# An antibody Fv against Bacillus pumilus BPUM_1088

This site on the UPF0738 protein BPUM_1088 of Bacillus pumilus posed a problem of mixed chemistry. Its strands displayed aliphatic and aromatic side chains beside a run of glutamates, so a binder had to cover nonpolar surface without depriving carboxylates of their partners.

Target sequence: MQNRIEIAEATLKEDRLILTTKSEEQIQKAKASGQMLVDSDHFAFVYILENEESFSYLILGEDTWAPLKEAMTLDIPVYLAAEGHSLELIQLHQELHYLIDNIKDNANYGDMEEKVKSTFL

Starting Fv: VH: EVQLVQSGAEVKKPGESLKISCKGSGYTFTDYTIAWVRQMPGKGLEWMGMIYPDLGIARYSPSFQGQVTISADKSITTAYLQWSSLKASDTAMYYCARVEISLGHALRYWGQGTLVTVSS VL: DIVMTQTPLSSPVTLGQPASISCRSSQSLVRSNGDNRLSWLQQRPGQPPRLLIYKASNRASGVPDRFSGSGAGTDFTLKISRVEAEDVGVYYCMQTLRAPYTFGGGTKVEIK

This is the structural model for those sequences.
Amino acid sequence: MQNRIEIAEATLKEDRLILTTKSEEQIQKAKASGQMLVDSDHFAFVYILENEESFSYLILGEDTWAPLKEAMTLDIPVYLAAEGHSLELIQLHQELHYLIDNIKDNANYGDMEEKVKSTFL
Amino acid sequence: EVQLVQSGAEVKKPGESLKISCKGSGYTFTDYTIAWVRQMPGKGLEWMGMIYPDLGIARYSPSFQGQVTISADKSITTAYLQWSSLKASDTAMYYCARVEISLGHALRYWGQGTLVTVSS
Amino acid sequence: DIVMTQTPLSSPVTLGQPASISCRSSQSLVRSNGDNRLSWLQQRPGQPPRLLIYKASNRASGVPDRFSGSGAGTDFTLKISRVEAEDVGVYYCMQTLRAPYTFGGGTKVEIK
Repeated sequence: MQNRIEIAEATLKEDRLILTTKSEEQIQKAKASGQMLVDSDHFAFVYILENEESFSYLILGEDTWAPLKEAMTLDIPVYLAAEGHSLELIQLHQELHYLIDNIKDNANYGDMEEKVKSTFL
Repeated sequence: EVQLVQSGAEVKKPGESLKISCKGSGYTFTDYTIAWVRQMPGKGLEWMGMIYPDLGIARYSPSFQGQVTISADKSITTAYLQWSSLKASDTAMYYCARVEISLGHALRYWGQGTLVTVSS
Repeated sequence: DIVMTQTPLSSPVTLGQPASISCRSSQSLVRSNGDNRLSWLQQRPGQPPRLLIYKASNRASGVPDRFSGSGAGTDFTLKISRVEAEDVGVYYCMQTLRAPYTFGGGTKVEIK
């Protein structure tokens, strides 16, 4: 009954970034929504995955931010992977750039603002 | 039967705070997002944003980011739309609607609307 | 943001005659699985909006078969084969491919 997907490992390759999770069951039939959220209370970005009638939430915590910044800089695609399954996280760079822009210079995000500035900007 | 029941009409003055509600029933509340839609008098529909009740996190339209707060209390299956300081331009009808993932995120179930009037 | 453009702005129609409403999006609304993230809503005077069509061409439950949707990609059409008095109202297209979700400007259908 788990709708939150944690990242176990981030592997940066020449042509892509791979985010690995143990949640094979939750990504097997999931589709990338191309939409993201900010979870400022937990210092995370959330990438929305769509199942047929429900959502799953990919949690991009602080330990994934440096690899994500590098993937943005290199303009390479990011994939969510589990044993036997791989899913491109479409629109991730566009969405992440948009969210970072909303967060920078915005005191309403509390400590998240400073953390985002120090890593992404 | 799925129902979304909104709180009653409000008459407020500029600068006052307001929190309106949308209570869902007849379904598992945390399985669905709730969208808020504004309709200014005589105008069309505007998507304000939506709440993911299981996360407690909202996504906002850029036009409404920082202007309103969208929230939910899953223990009472209720979504909220809130202003800290109302403006006359906030006078409008506000609808909540449930997002139907299986229907391509179409808005199948709608609340009856909450009319908010802000005037001096 | 994905811009939705509806035409016409007003569609006066004689009872029993057809009506056709066009909706154009600034970007393709096709998902990777082939679905078009386009819906049509009806708003009768004084009422909340009502879902008519989802995924471009599927009628929602309880919607009469005189309503049909067609189109794909960026061009979509809602047709009412025989307009009845109860069809008076404003019709909106809505894209749900990418937030912010956006509506067309509306088309008023009225009896002349």

Every structure and binding effect described here was computed, not measured. Binder residues carry H: or L: for the heavy or light chain, target residues have no prefix, and numbering is sequential along each chain.

At the start, H:Y52, H:L55 and H:I57 of CDR-H2 covered the strand face around L37, I48, F55 and Y57, while H:R59 paired with E95. In CDR-H3, H:I101 lay along E53, S54 and F55. E50 had three partners: H:H105, L:R31 and L:R37.

## The light-chain edge and the acidic loop

In step 1, with L:R31F, the complex was predicted to form far more readily. The CDR-L1 arginine had made a salt bridge to E50 and a hydrogen bond to the A32 backbone, whereas the phenylalanine rested against K31, S33 and E50. Since L:R37 still paired with E50, burying surface was probably worth more here than a second positive charge. This became the working design.

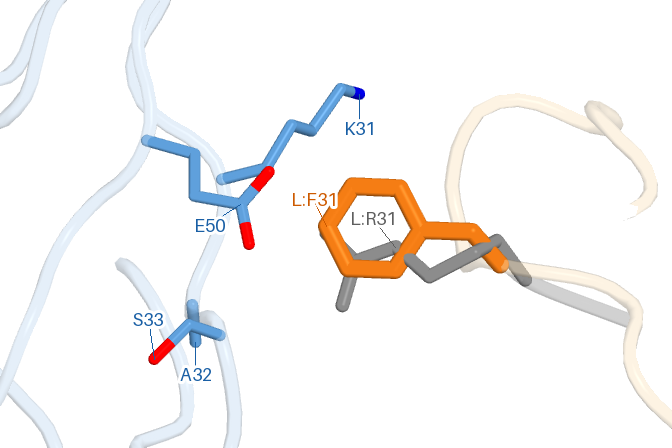
L:R31F beside K31, A32, S33 and E50, with the old side chain gray, the new one orange and target residues blue. Here and below, any dashes link polar atoms that lie close in one sampled model; the description keeps to bonds found in a majority of the models.

With H:D54E/H:I101H/H:S102I in step 2, the binder was expected to bind less avidly. H:E54 exchanged the aspartate's hydrogen bond to Y57 for a salt bridge to R4. The histidine left S54 and bonded to the backbone of N51 and E52, while H:I102 settled against E53. These new contacts did not explain the loss.

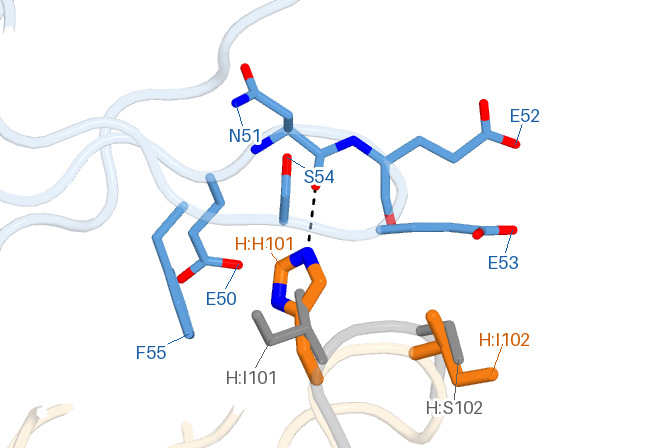
H:I101H/H:S102I along the target segment from E50 to F55.

In step 3, H:D54E/H:I101H/L:S32T/L:A99L reduced predicted binding. H:E54 turned from Y57 to Q2, H:H101 bonded to the S54 backbone, L:L99 reached Q35 and L:T32 stayed peripheral. Meanwhile H:Y52 left Y57, H:R59 left L37 and H:H105 left F55, so thinner coverage of the strands may have outweighed the gains.

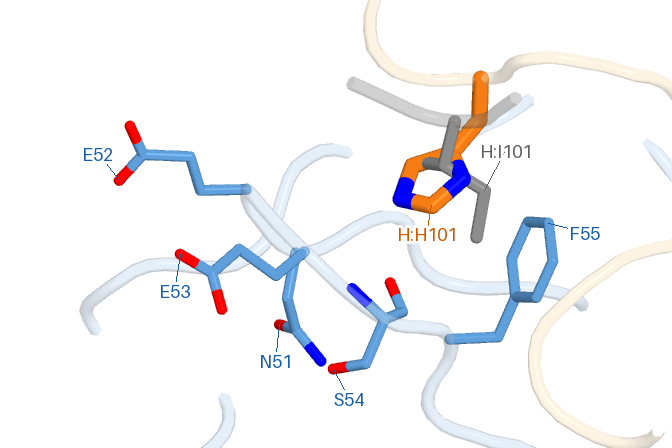
H:I101H with target residues N51 to F55.

After H:E100D/L:S32T/L:L97T in step 4, the complex was computed to form about as readily, and the working design stood. L:T32 gained a hydrogen bond to the A32 backbone, but neither H:D100 nor L:T97 held a lasting contact. All three original residues had contributed little direct contact, which fitted the neutral result.

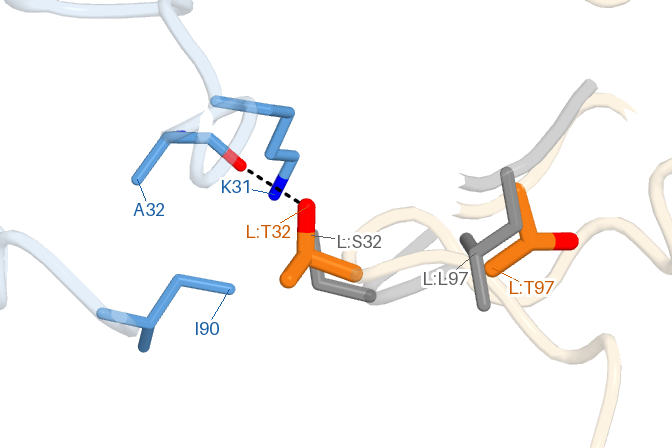
L:S32T/L:L97T shown with K31, A32 and I90.

Step 5 tried H:I101H alone, and the binder was predicted to bind far less avidly. The histidine kept the isoleucine's contacts with E53, S54 and F55 and added hydrogen bonds to the backbone of the first two. In this background those bonds may not have repaid the cost of stripping water from a polar ring. L:R98 also lost its contact with Q91.

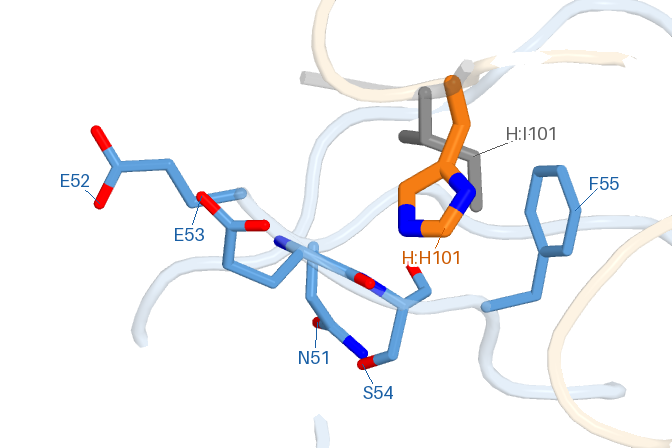
H:I101H beside E53, S54 and F55.

H:H105F, in step 6, sharply reduced modelled binding. The histidine had hydrogen-bonded to E50 while leaning on F55. Phenylalanine touched both but could donate no hydrogen bond, which probably left the carboxylate poorly satisfied beside a nonpolar ring. Farther away, H:R59 let go of M36 and L37.

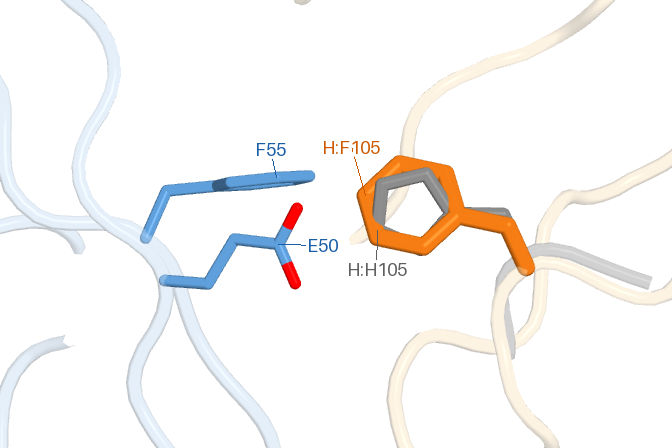
H:H105F beside E50 and F55.

## CDR-L3 and the partners of E50

With H:T30I/H:I101N/L:S32E/L:R98H in step 7, the complex was expected to form far less readily. The asparagine bonded to the S54 backbone and kept F55, but covered less of the loop than isoleucine had. L:H98 bonded to Q91 and the G34 backbone, H:I30 stayed clear of the target, and L:E32 only grazed it. H:D54 also lost Y57, and no single substitution could be blamed.

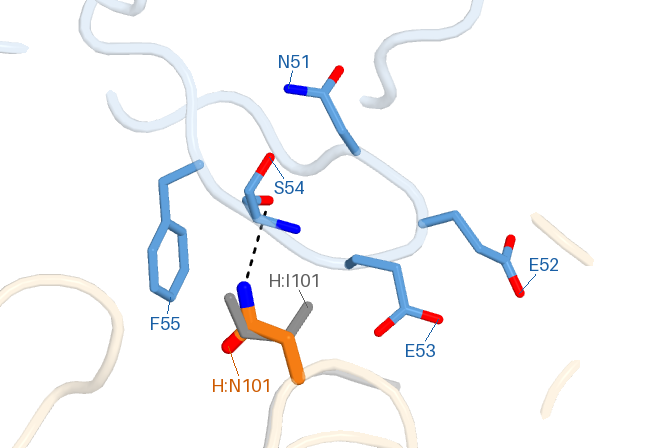
H:I101N with the segment from N51 to F55.

Carrying L:A99R in step 8, the binder was predicted to bind far less avidly. The CDR-L3 alanine had scarcely reached Q35, while the arginine lay against it and formed a hydrogen bond. However, neighbouring L:R98 came away from Q91, suggesting that a second long, charged side chain was hard to accommodate.

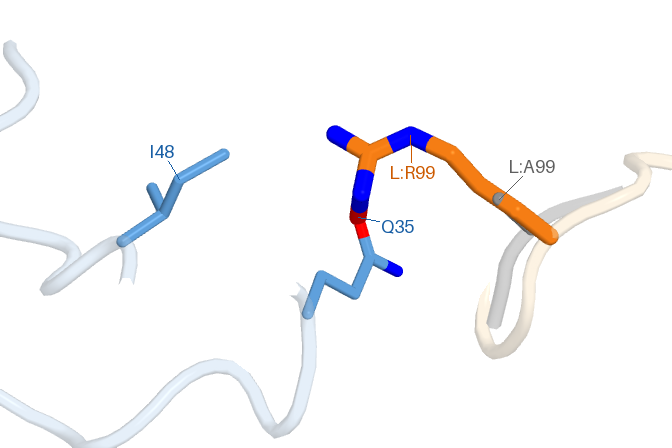
L:A99R shown with Q35 and I48.

In step 9, H:D54E/H:V99F/L:F31H/L:R37Y weakened computed binding. H:E54 paired with R4, but H:F99 found no partner, and neither new light-chain residue stayed in contact. Losing both the phenylalanine's packing and the L:R37 salt bridge to E50 was a plausible cause, though neither was isolated.

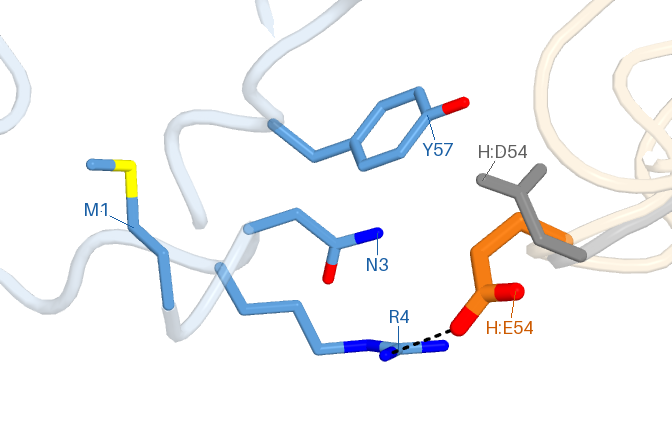
H:D54E among M1, N3, R4 and Y57.

When the binder took H:I101K in step 10, the complex was predicted to form less readily. Lysine preserved the contacts with E53, S54 and F55, adding a salt bridge to E50 and a bond to the N51 backbone. Yet H:H105 lost its own bond to E50, so the new charge may have displaced an existing partner while paying to be desolvated.

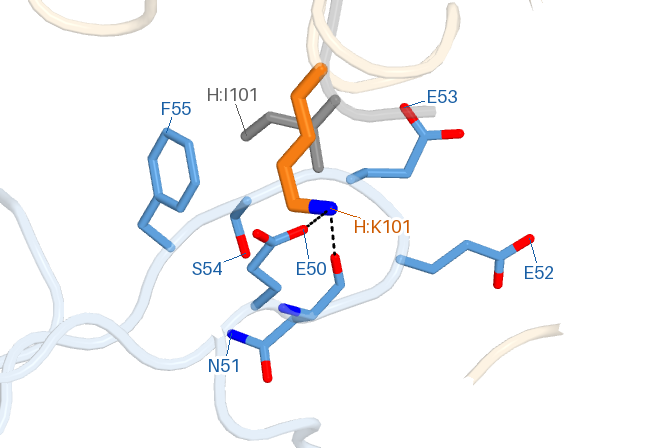
H:I101K along E50 to F55.

## The strand face and its border

With H:D54E/H:I57L/H:I101H/L:R37Y in step 11, the binder was expected to bind much as before, and the substitutions were not kept. H:E54 touched Y57 without the hydrogen bond, H:L57 lost V38, and L:Y37 bonded to K31 in place of the salt bridge to E50. H:H101 bonded to the backbone of N51 and S54, and H:D31 joined it against the loop, perhaps offsetting the losses.

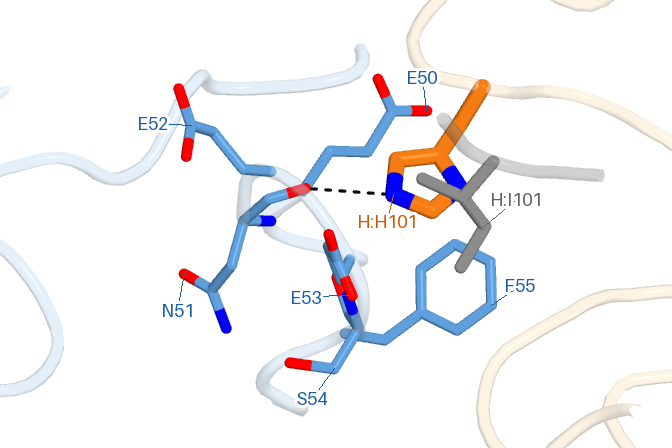
H:I101H with E50, N51, S54 and F55.

H:D54V/H:I57L/H:H105Y, in step 12, left predicted binding essentially unaltered and was also set aside. Valine retained nonpolar contact with Y57, and leucine covered L37, V38 and D39 as isoleucine had. Unlike the phenylalanine of step 6, H:Y105 hydrogen-bonded to E50, consistent with a preference for a donor there, although the other substitutions blurred the comparison.

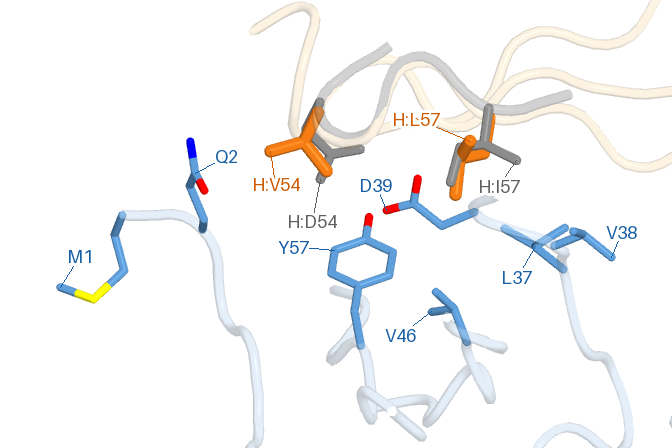
H:D54V/H:I57L shown with Q2, L37, V38, D39 and Y57.

After H:I101V in step 13, the complex was computed to form far less readily. One carbon shorter, valine still met E53 and F55 but no longer S54. Elsewhere H:I57 lost V38 and L:F31 lost E50. Nonpolar character alone seemed insufficient at this position, and reach along the loop probably mattered too.

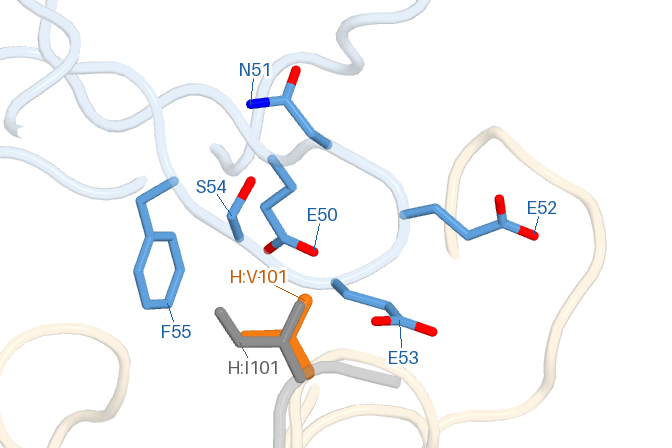
H:I101V beside the segment from E50 to F55.

With H:I57L/H:I101Q/L:D35N/L:R37L in step 14, the binder was predicted to bind less avidly. The Fv shifted on the target, and glutamine touched E50 and F55 while giving up E53 and S54. H:L57 lost V38, L:L37 could not replace the salt bridge to E50, and L:N35 remained out of contact. The movement made the cost hard to apportion.

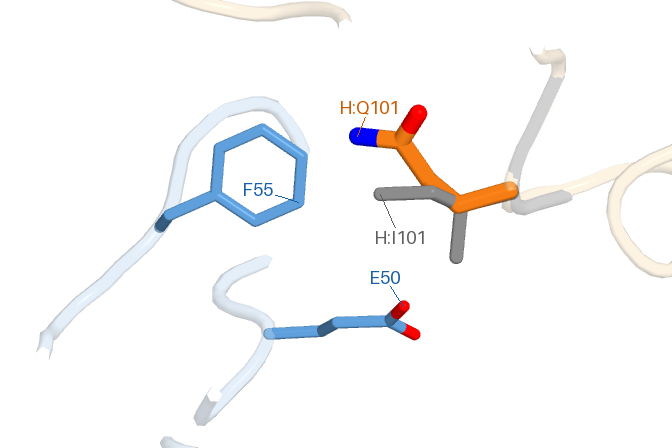
H:I101Q near E50 and F55, with the old binder superposed on the new pose.

In step 15, H:T33V/H:D54E/H:R108D/L:A99L boosted predicted binding. Valine took over the threonine's contact with F55, offering a methyl in place of a hydroxyl, and leucine closed the gap to Q35. H:E54 only brushed the target, having lost the bond to Y57, and H:D108 lay outside the interface. H:R59 newly rested on the helical residues Y98 and L99. Better nonpolar fit was a reasonable reading of the joint effect, and all four substitutions entered the working design.

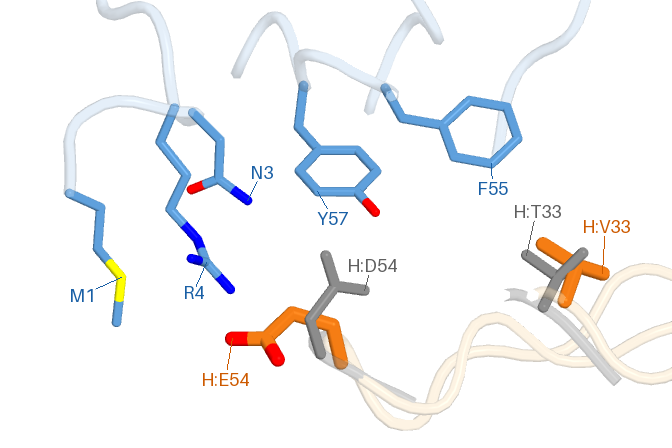
H:T33V/H:D54E shown with N3, R4, F55 and Y57.

## Across the site, from loop to helix

With H:I101H/H:S102I/L:L97T in step 16, the complex was expected to form slightly more readily, and this became the working design. Histidine gave up E53, kept E50, S54 and F55, and bonded to the backbone of N51 and S54. H:I102 met E52 where serine had met E53, L:T97 stayed marginal, and H:D31 gained a bond to S54. Since H:I101H alone had been very costly in step 5, its value apparently depended on the surrounding sequence.

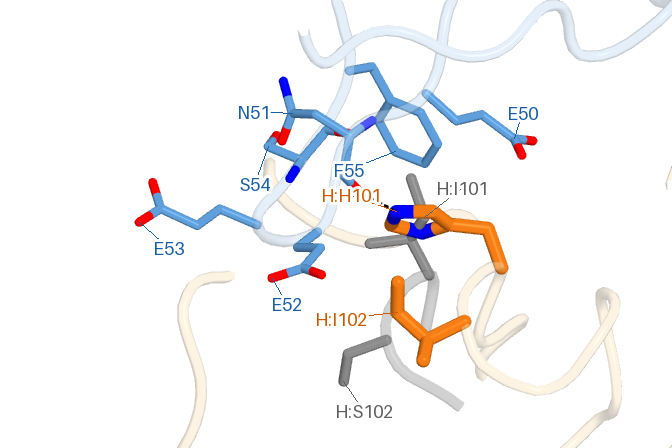
H:I101H/H:S102I with E50, N51, E52, E53, S54 and F55.

Given H:E54S/H:A58M/H:R59Y in step 17, the binder was predicted to bind far less avidly. It could not be placed reliably on the target, so there were no new contacts to interpret. In the working design, H:E54 had paired with R4, while H:R59 had paired with E95, bonded to the M36 backbone and lain against L37, Y98 and L99. Removing that arginine was a likely cause, though it was not tested alone.

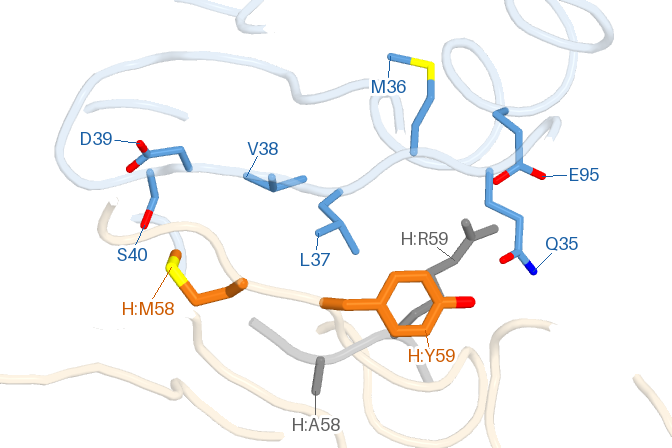
H:A58M/H:R59Y shown with the Q35 to S40 segment and E95.

In step 18, H:V33T/H:I57L/H:I102S/L:F31H did not appreciably alter modelled binding and was not carried forward. Threonine still met F55, and leucine still covered L37 to D39. Serine largely withdrew from E52, as did histidine from I90, which by then was the partner of L:F31. The design seemed to tolerate these reductions as a set.

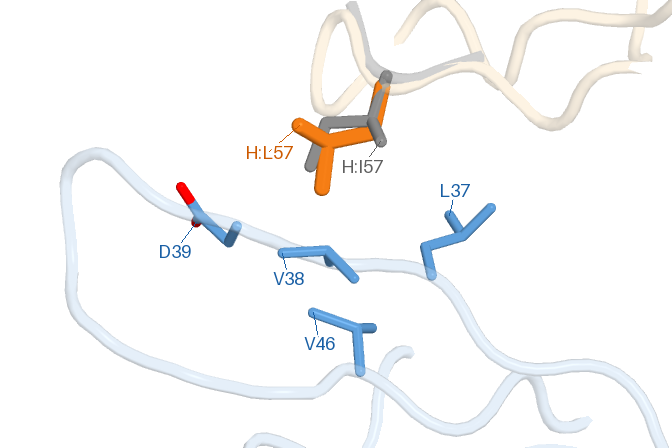
H:I57L beside L37, V38, D39 and V46.

With L:L99V in step 19, the complex was predicted to form less readily. The shorter valine hardly reached Q35, H:R59 lost target L99, and L:F31 lost I90. A restored salt bridge from L:R37 to E50 did not compensate, suggesting that leucine's extra length helped seat the Fv.

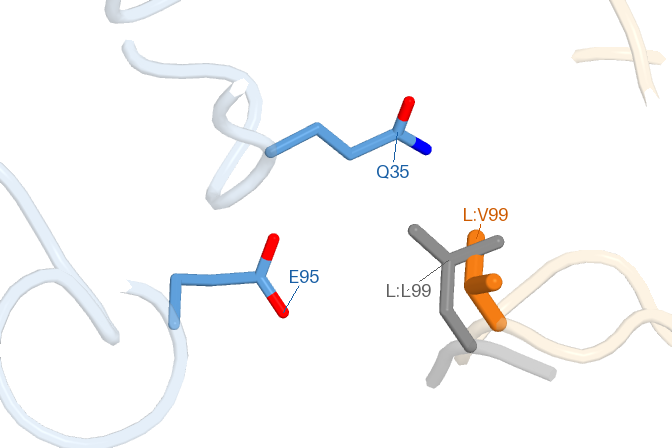
L:L99V shown with Q35 and E95.

## The interface as a whole

The best design was that of step 16, carrying H:T33V/H:D54E/H:I101H/H:S102I/H:R108D and L:R31F/L:L97T/L:A99L. It was predicted to bind far better than the starting Fv, and its interface was modelled with confidence.

Its sequence: VH: EVQLVQSGAEVKKPGESLKISCKGSGYTFTDYVIAWVRQMPGKGLEWMGMIYPELGIARYSPSFQGQVTISADKSITTAYLQWSSLKASDTAMYYCARVEHILGHALDYWGQGTLVTVSS VL: DIVMTQTPLSSPVTLGQPASISCRSSQSLVFSNGDNRLSWLQQRPGQPPRLLIYKASNRASGVPDRFSGSGAGTDFTLKISRVEAEDVGVYYCMQTTRLPYTFGGGTKVEIK

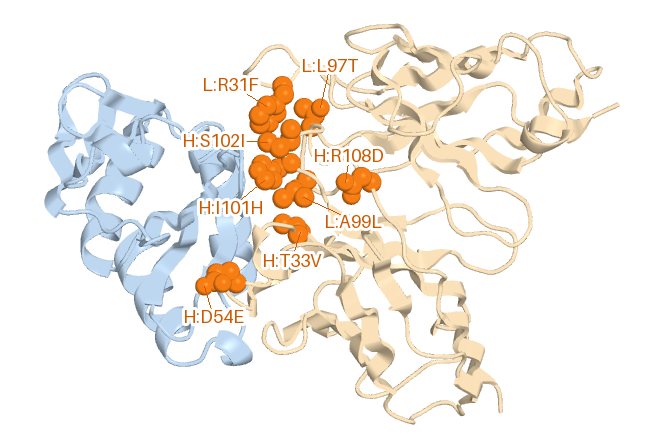
The whole final complex, with the target pale blue, the binder pale orange and side chains that differ from the start as orange spheres.

The predictions favored aromatic and aliphatic cover over L37, I48, F55 and Y57, supplied by H:V33, H:Y52, H:L55 and H:I57, with H:R59 linking that face to E95 and its helix. On the light chain, they preferred phenylalanine to arginine at L:31, the clearest single gain. Opposite Q35, they favored an uncharged side chain with leucine's reach at L:99, where valine and arginine each lowered predicted binding.

At the acidic loop, they favored a ring able to hydrogen-bond to E50 at H:105, and disfavored phenylalanine there. H:101 was best served by isoleucine or, in suitable company, by a histidine bonded to the backbone of both N51 and S54. Shortening it to valine or charging it with lysine was unfavorable, as was the combination that removed H:R59. Extra hydrogen bonds and salt bridges were a poor guide on their own, since several designs gained them and were still predicted to bind more weakly.